Nanobody variants against a MarR family transcriptional regulator

The target was a transcriptional regulator of the MarR family, with this sequence: MTKENSPCNFEECGFNYTLALINGKYKMSILYCLFRYEIVRYNELKRFLSSISFKTLTNTLRELENDGLIIRKEYAQIPPKVEYSLSKRGQSLIPILQAMSKWSKKDKKGKKCLN

The starting binder was this nanobody, numbered sequentially along its chain: DVQLVESGGGLVQPGGSLRLSCAASGFTFSDYDMGWFRQAPGKEREFIGAISSSGDITYYAISERGRFTISRDNSKNTLYLQMNSLRPEDTAVYYCAALSEESGALRRAENYDYWGQGTLVTVSS

Predicted starting complex, target first:
Amino acid sequence: MTKENSPCNFEECGFNYTLALINGKYKMSILYCLFRYEIVRYNELKRFLSSISFKTLTNTLRELENDGLIIRKEYAQIPPKVEYSLSKRGQSLIPILQAMSKWSKKDKKGKKCLN
Amino acid sequence: DVQLVESGGGLVQPGGSLRLSCAASGFTFSDYDMGWFRQAPGKEREFIGAISSSGDITYYAISERGRFTISRDNSKNTLYLQMNSLRPEDTAVYYCAALSEESGALRRAENYDYWGQGTLVTVSS
Repeated sequence: MTKENSPCNFEECGFNYTLALINGKYKMSILYCLFRYEIVRYNELKRFLSSISFKTLTNTLRELENDGLIIRKEYAQIPPKVEYSLSKRGQSLIPILQAMSKWSKKDKKGKKCLN
Repeated sequence: DVQLVESGGGLVQPGGSLRLSCAASGFTFSDYDMGWFRQAPGKEREFIGAISSSGDITYYAISERGRFTISRDNSKNTLYLQMNSLRPEDTAVYYCAALSEESGALRRAENYDYWGQGTLVTVSS
């Protein structure tokens, strides 16, 4: 019989639920780009995250879409246009993204892009 | 006091070019992302594009053909908008604006902390 209403152990608590959703080297960075720029094309994402490979970017975008965090919209035009944006679920993560940015400013003590 | 002052607007023929400048003072320019907006008569303010505080990243909402280029010179506290191949529909008042990095989405005018007074660009034969 499982423990009903137990305090979550570390592995089952809401922190790990969220971590599993956004874990990975580039997921949070992509979500942040979509927060700041709102509607972003594939090649713009590659340019913003210059260190990511095309293969990794494509796979990461697919994972984020499958998890319902981003919306992929393809336009039938010449040349074809594919745009990414945050879903409603992805938008609900914005306070977390902002907290990460705010924390880094305090930790860096005002340093800018010197690293 | 914070000031953003646009200049370089005026009358230009279709197909012509203009370079707008935005001189900043009263804040640490290099700490802010900068945006360009425009507002045509009777229309809502429209996002043109933005440039990161370092100048490394530019984003354009309206220029599918690469007609507009945003740049900045942090040593001169100046933001630029180079406009080429101008069309009559580019006629508007052009505004520069400053946004701190955590304030919000770049294309949302309501997120910008400081605004210039605007410079009029008229594209007409």

All structures and outcomes described here were computational predictions, and none was checked by experiment.

The first trial made L99F in the binder's CDR3, where the leucine only grazed target R36. Predicted binding after this mutation remained comparable, so the starting design stayed the incumbent, the best design so far. The phenylalanine also made little contact with R36, and binder E101 lost its backbone hydrogen bond to that arginine. The extra bulk apparently found nothing useful to do.

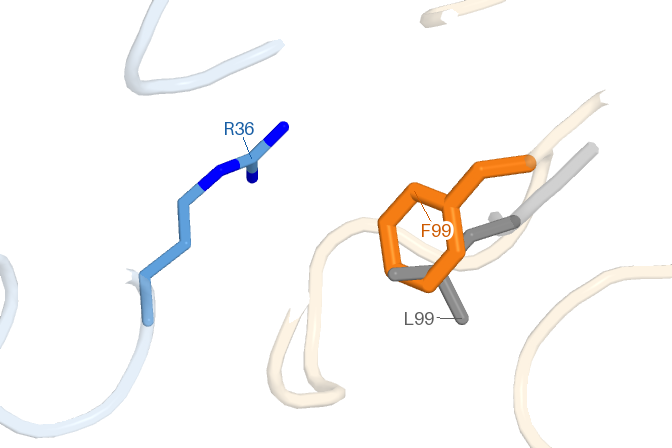
L99F is shown beside target R36, with the old side chain gray, the new one orange and the target in blue. Only one of the repeated predictions is pictured each time, with dashes for its possible hydrogen bonds; the text follows the consensus of the predictions, so the two can differ.

Trial 2 made R108N in CDR3, replacing an arginine that lay against target E38 and formed a salt bridge with it. With this mutation, the complex was predicted to form far less readily. No reliable binding pose emerged, so the new contacts were unknown. A short, neutral asparagine cannot form the salt bridge, which probably mattered in this design.

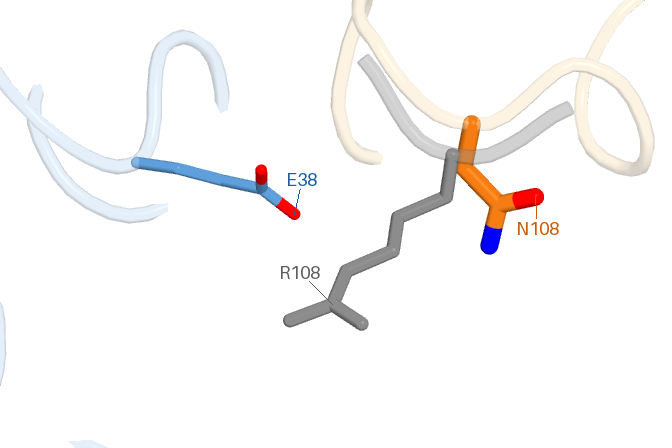
R108N is shown with target E38.

Trial 3 made T58A in CDR2, where the threonine had a backbone hydrogen bond to target R47. When the mutation was applied, computed binding stayed about flat. The alanine had no persistent target contact, and packing was lost between binder Y59 and target F48, and between binder E102 and target K105. These contacts seemed to contribute little.

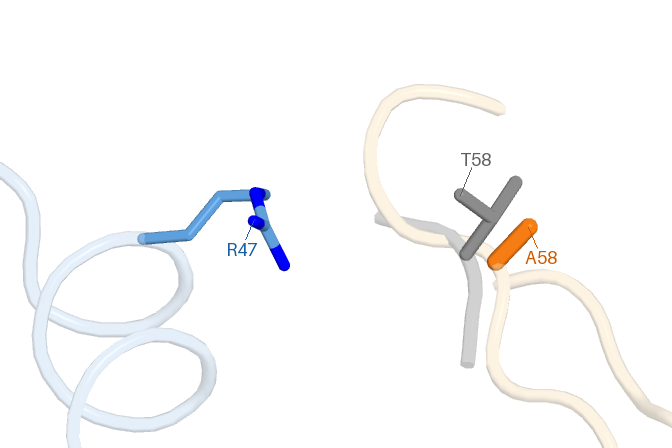
T58A is shown with target R47.

Trial 4 made L106I in CDR3. The leucine rested on target R36 and Y37, and its backbone was hydrogen bonded to the backbone of R36. Compared with the incumbent, the variant was predicted to bind better, and L106I was carried forward. Isoleucine kept the same contacts, while neighboring binder R107 gained a salt bridge with target E38. A side chain branched at the beta carbon restricts the backbone, which may have settled the loop into a shape that suited this charge pair.

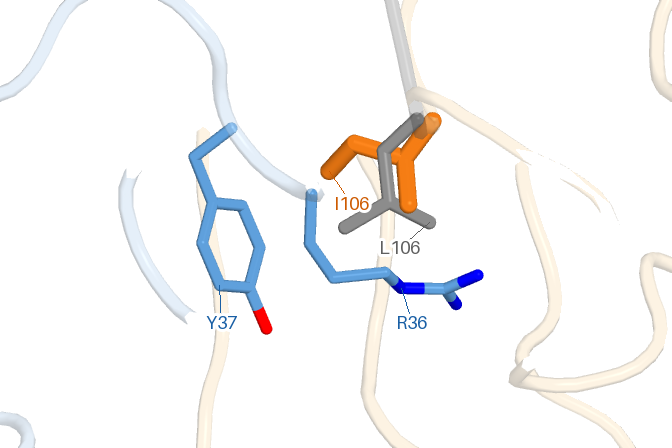
L106I is shown with target R36 and Y37.

Trial 5 made I57L in CDR2, where the isoleucine lay against target F48. Introduced into the incumbent, the mutation produced a loss in predicted binding. The leucine still touched F48, so the contacts did not explain the loss. The two isomers are similarly hydrophobic, leaving shape as a possible cause.

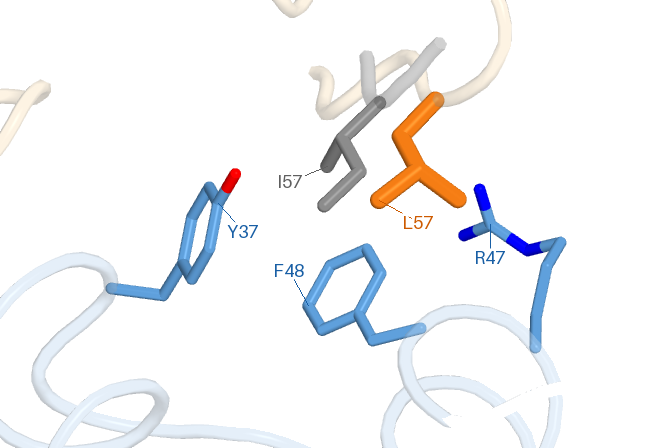
I57L is shown with target Y37, R47 and F48.

Trial 6 made L99I, at the leucine that had only marginal contact with target R36. Predicted binding improved, and the design carrying L99I/L106I became the incumbent. The isoleucine packed against R36, and binder S103 gained a backbone hydrogen bond to target Q98. An arginine offers nonpolar surface along its stalk, and branching closer to the backbone may have placed a methyl group where it could use that surface.

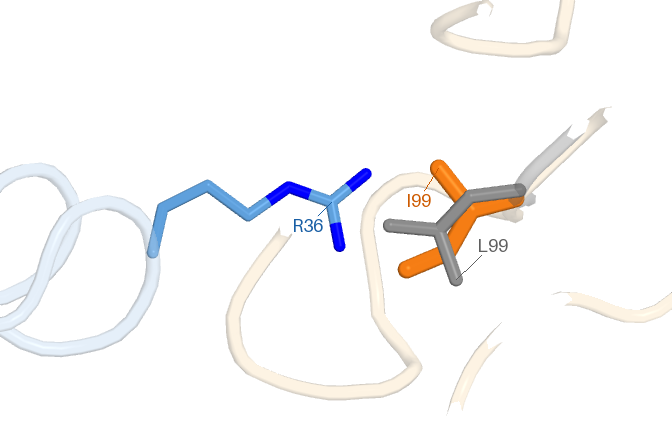
L99I is shown with target R36.

Trial 7 made I99Q, replacing the isoleucine that now rested on target R36. With glutamine there, the complex was expected to form less readily. The new side chain hydrogen bonded to R36 instead of packing against it, and binder S100 lost its backbone hydrogen bond to the same residue. The new bond, which had to compete with water, probably did not repay those losses.

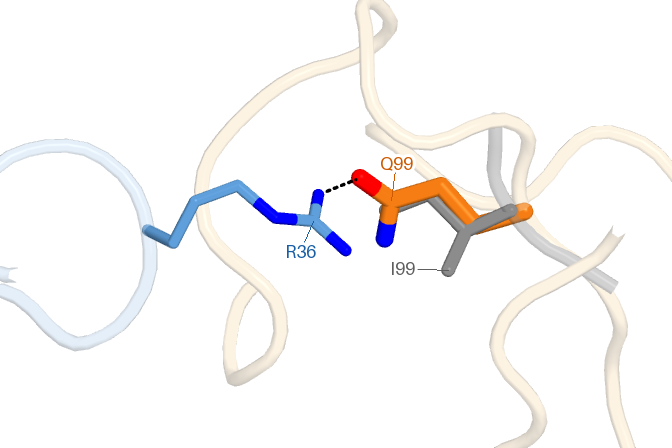
I99Q is shown with target R36.

Trial 8 made I57W, at the CDR2 isoleucine touching target F48. When this mutation was applied, predicted binding went down. The tryptophan spread over target Y37, E44, R47 and F48 and hydrogen bonded to Y37. Elsewhere, binder R108 gained packing against target E38, but binder I99 lost its packing against target R36. Accommodating the large ring may have disturbed CDR3, so that broader contact did not mean a better fit.

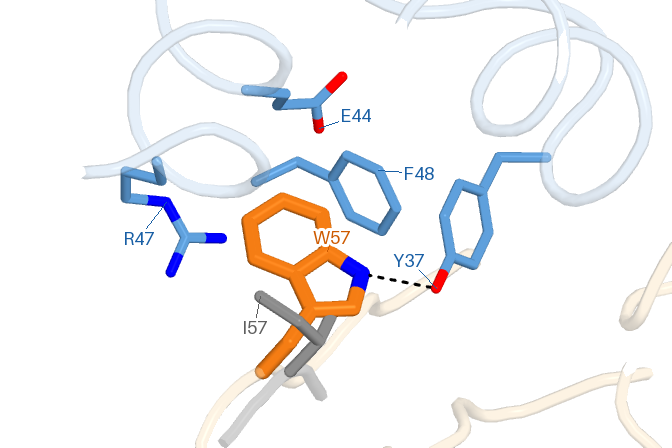
I57W is shown with target Y37, E44, R47 and F48.

Trial 9 made A105Y in CDR3, where the alanine sat against target E38. Set against the incumbent, the variant was judged far worse in predicted binding. The tyrosine reached target F35 as well as E38, and the backbone of binder S103 switched its hydrogen bond from target Q98 to R36. R36 in turn lost the packing of binder I99 and its bond to the backbone of binder E101. The ring probably needed more room than the loop could give without rearranging.

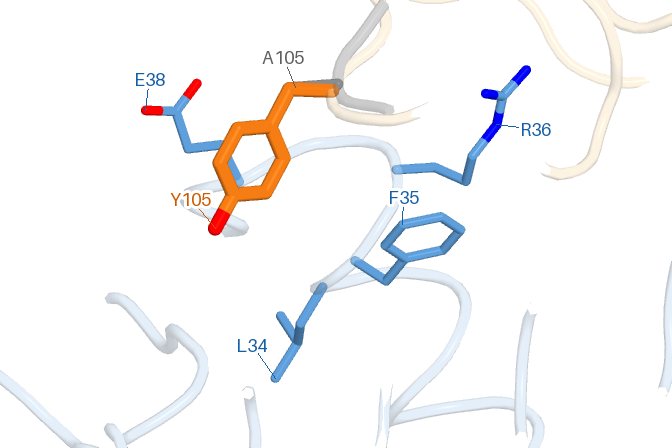
A105Y is shown with target L34, F35, R36 and E38.

Trial 10 made E102I in CDR3. The glutamate formed a salt bridge with target K105, touched target K102 and had a backbone hydrogen bond to target Q98. In the incumbent, this mutation produced no net change in modelled binding. Isoleucine gave up the salt bridge, kept the other contacts and added packing against Q98. Binder E101 gained a hydrogen bond to target S101 and binder R108 packed against target E38, while binder S103 lost its bond to Q98. Gains and losses appeared to balance.

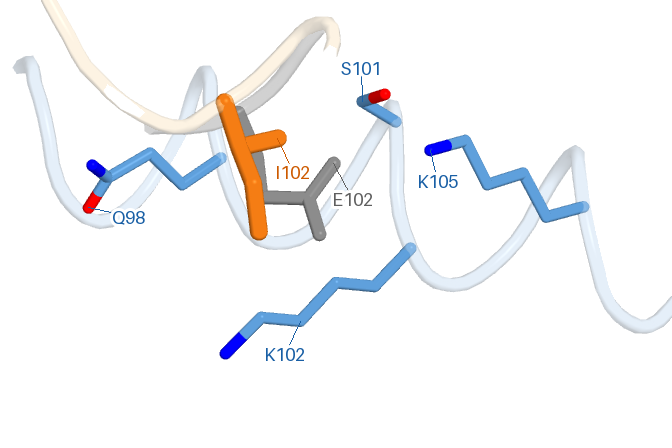
E102I is shown with target Q98, S101, K102 and K105.

Trial 11 made I57E, again replacing the isoleucine beside target F48. Predicted binding deteriorated sharply. The glutamate still touched F48 and formed a salt bridge with target R47, but binder I99 no longer packed against target R36, and binder S103 lost its bond to target Q98. Stripping water from a charged group beside an aromatic surface probably cost more than the salt bridge returned.

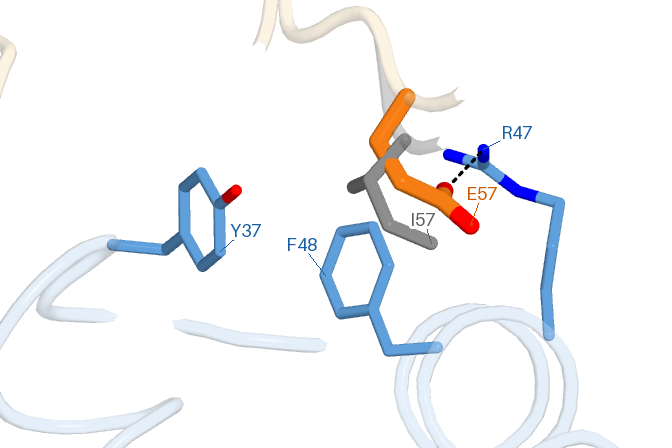
I57E is shown with target Y37, R47 and F48.

Trial 12 made T58W, at the threonine whose backbone bonded to target R47. With this mutation, the complex was predicted to form about as readily as before. The tryptophan kept the backbone bond and added no contact. Since alanine had also been tolerated, the side chain here seemed to play little part in the interface.

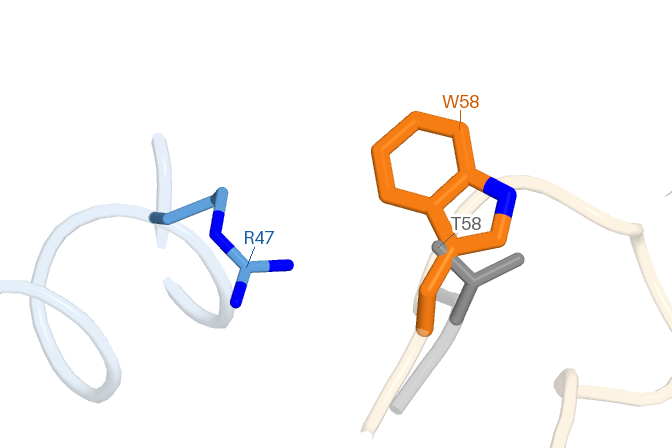
T58W is shown with target R47.

Trial 13 made E101D in CDR3, where the glutamate had backbone hydrogen bonds to target Y32 and R36. With the shorter acid in place, computed binding stayed roughly level. Aspartate kept the bond to Y32, lost the bond to R36 and formed a salt bridge with target K105, while binder S103 lost its bond to target Q98. The new charge pair may have offset the missing hydrogen bonds.

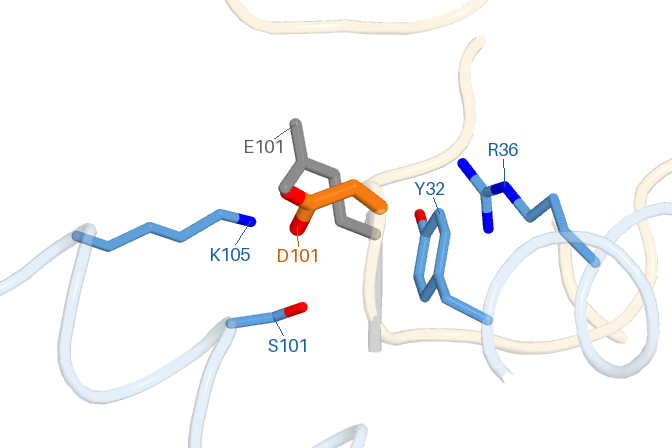
E101D is shown with target Y32, R36, S101 and K105.

Trial 14 made G104I in CDR3, at a glycine with a backbone hydrogen bond to target R36. Relative to the incumbent, the variant's predicted binding was judged worse. That bond survived, but the binder shifted on the target. Binder Y59 gained contact with target F48, and the backbone of binder E102 bonded to target Y32 and R36. Meanwhile binder I99 lost its packing on R36, and the backbones of binder S100 and E101 lost their bonds to R36 and Y32, respectively. Glycine probably allowed a close approach or a backbone turn that isoleucine could not match.

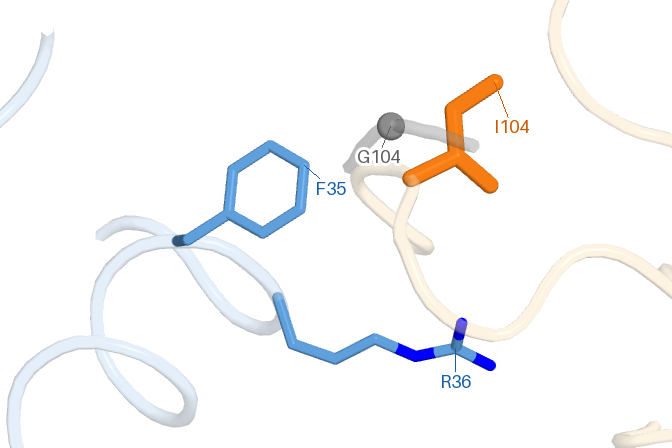
G104I is shown with target F35 and R36.

Trial 15 made R108N, this time in the L99I/L106I design, where the arginine still formed a salt bridge with target E38. Introduced into this incumbent, the mutation produced no net change in predicted binding. The asparagine made no lasting contact with the target. The contrast with the large loss in trial 2 suggested that binder R107, paired with E38 since trial 4, had made R108 dispensable, although the better packing at binder position 99 could also have helped. The cost of a mutation depended on the design that received it.

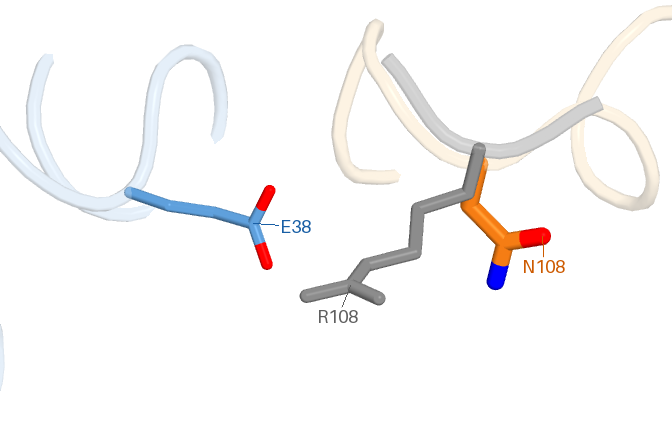
R108N is shown with target E38.

Trial 16 made I106W. The isoleucine lay against target R36 and Y37 and shared a backbone-to-backbone hydrogen bond with R36. Modelled binding after this mutation deteriorated greatly. The binder could not be placed on the target with confidence, so no new contacts could be read. A site that had accepted leucine and isoleucine was probably too tight for an indole ring.

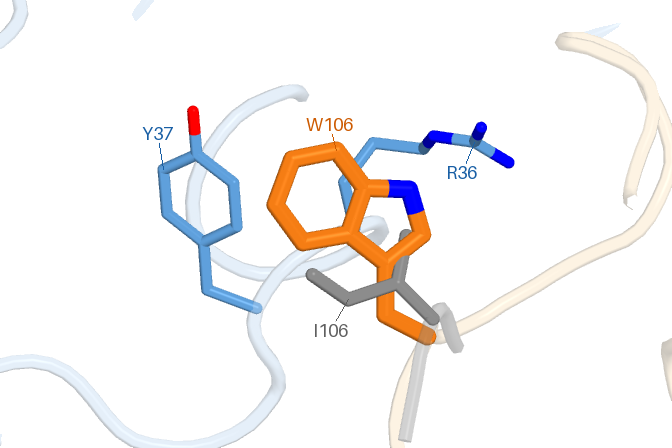
I106W is shown with target R36 and Y37.

Trial 17 made E102F, replacing the glutamate that paired with target K105, touched target K102 and bonded through its backbone to target Q98. With this mutation, the complex was predicted to form more readily, and the variant became the incumbent. The phenylalanine settled against target Y32, I94, L97, Q98 and S101. Binder E101 took over the salt bridge with K105 and hydrogen bonded to target S101, while binder S103 lost its bond to Q98. The ring apparently filled a largely hydrophobic patch on the target's helices that the smaller isoleucine of trial 10 had not reached.

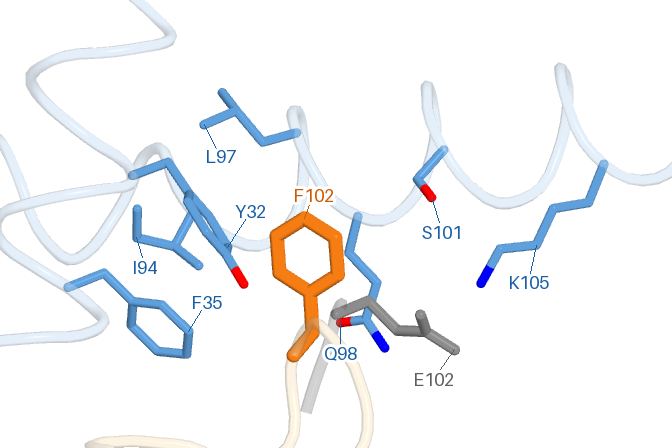
E102F is shown with target Y32, F35, I94, L97, Q98, S101 and K105.

Trial 18 made Y59N in CDR2, where the tyrosine rested against target Y37. When this mutation was applied, predicted binding went down steeply. The asparagine hydrogen bonded to the backbone of Y37, and the binder moved. Binder D33 and S52 came to lie against Y37, with D33 also hydrogen bonding to it. Binder T58 lost its bond to target R47, and binder E101 lost its packing against target Y32 and its bond to target S101. The aromatic ring had probably helped to orient the whole nanobody.

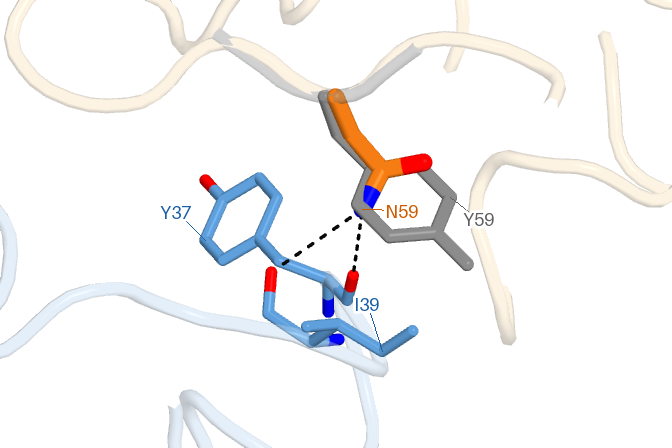
Y59N is shown with target Y37 and I39, with the old binder laid onto the new pose.

The best design overall carried L99I/E102F/L106I. It was predicted to bind far better than the starting design, and its interface was modelled with moderate confidence. Its sequence was: DVQLVESGGGLVQPGGSLRLSCAASGFTFSDYDMGWFRQAPGKEREFIGAISSSGDITYYAISERGRFTISRDNSKNTLYLQMNSLRPEDTAVYYCAAISEFSGAIRRAENYDYWGQGTLVTVSS

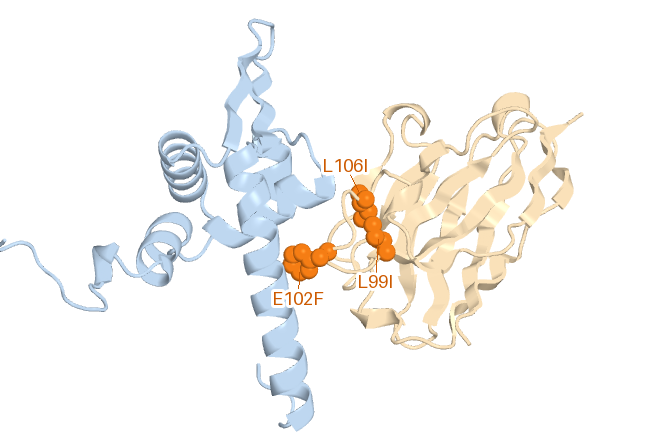
The whole final complex is shown with the target pale blue, the binder pale orange and the side chains that differ from the start as orange spheres.

The predictions favored a binder whose CDR3 fitted closely around target R36, Y37 and E38. Isoleucine was the best residue tried at binder positions 99 and 106, where it packed against R36. That arginine also formed a salt bridge with binder D33, which was never varied, and hydrogen bonds with the CDR3 backbone. Small residues were favored at binder positions 104 and 105. Target E38 seemed to need an arginine partner, though binder R107 may have sufficed once it was engaged.

The predictions also favored phenylalanine at binder position 102, against the patch around target Y32, I94 and L97, with an acidic residue at binder position 101 available to pair with target K105. In CDR2 they favored I57 against target Y37 and F48, and Y59 against Y37, while position 58 accepted both small and large side chains. They disfavored bulky replacements at binder positions 104 to 106, polar amides at 99 and 59, and added charge, bulk or altered branching at 57, even when the replacement made a new hydrogen bond or salt bridge of its own.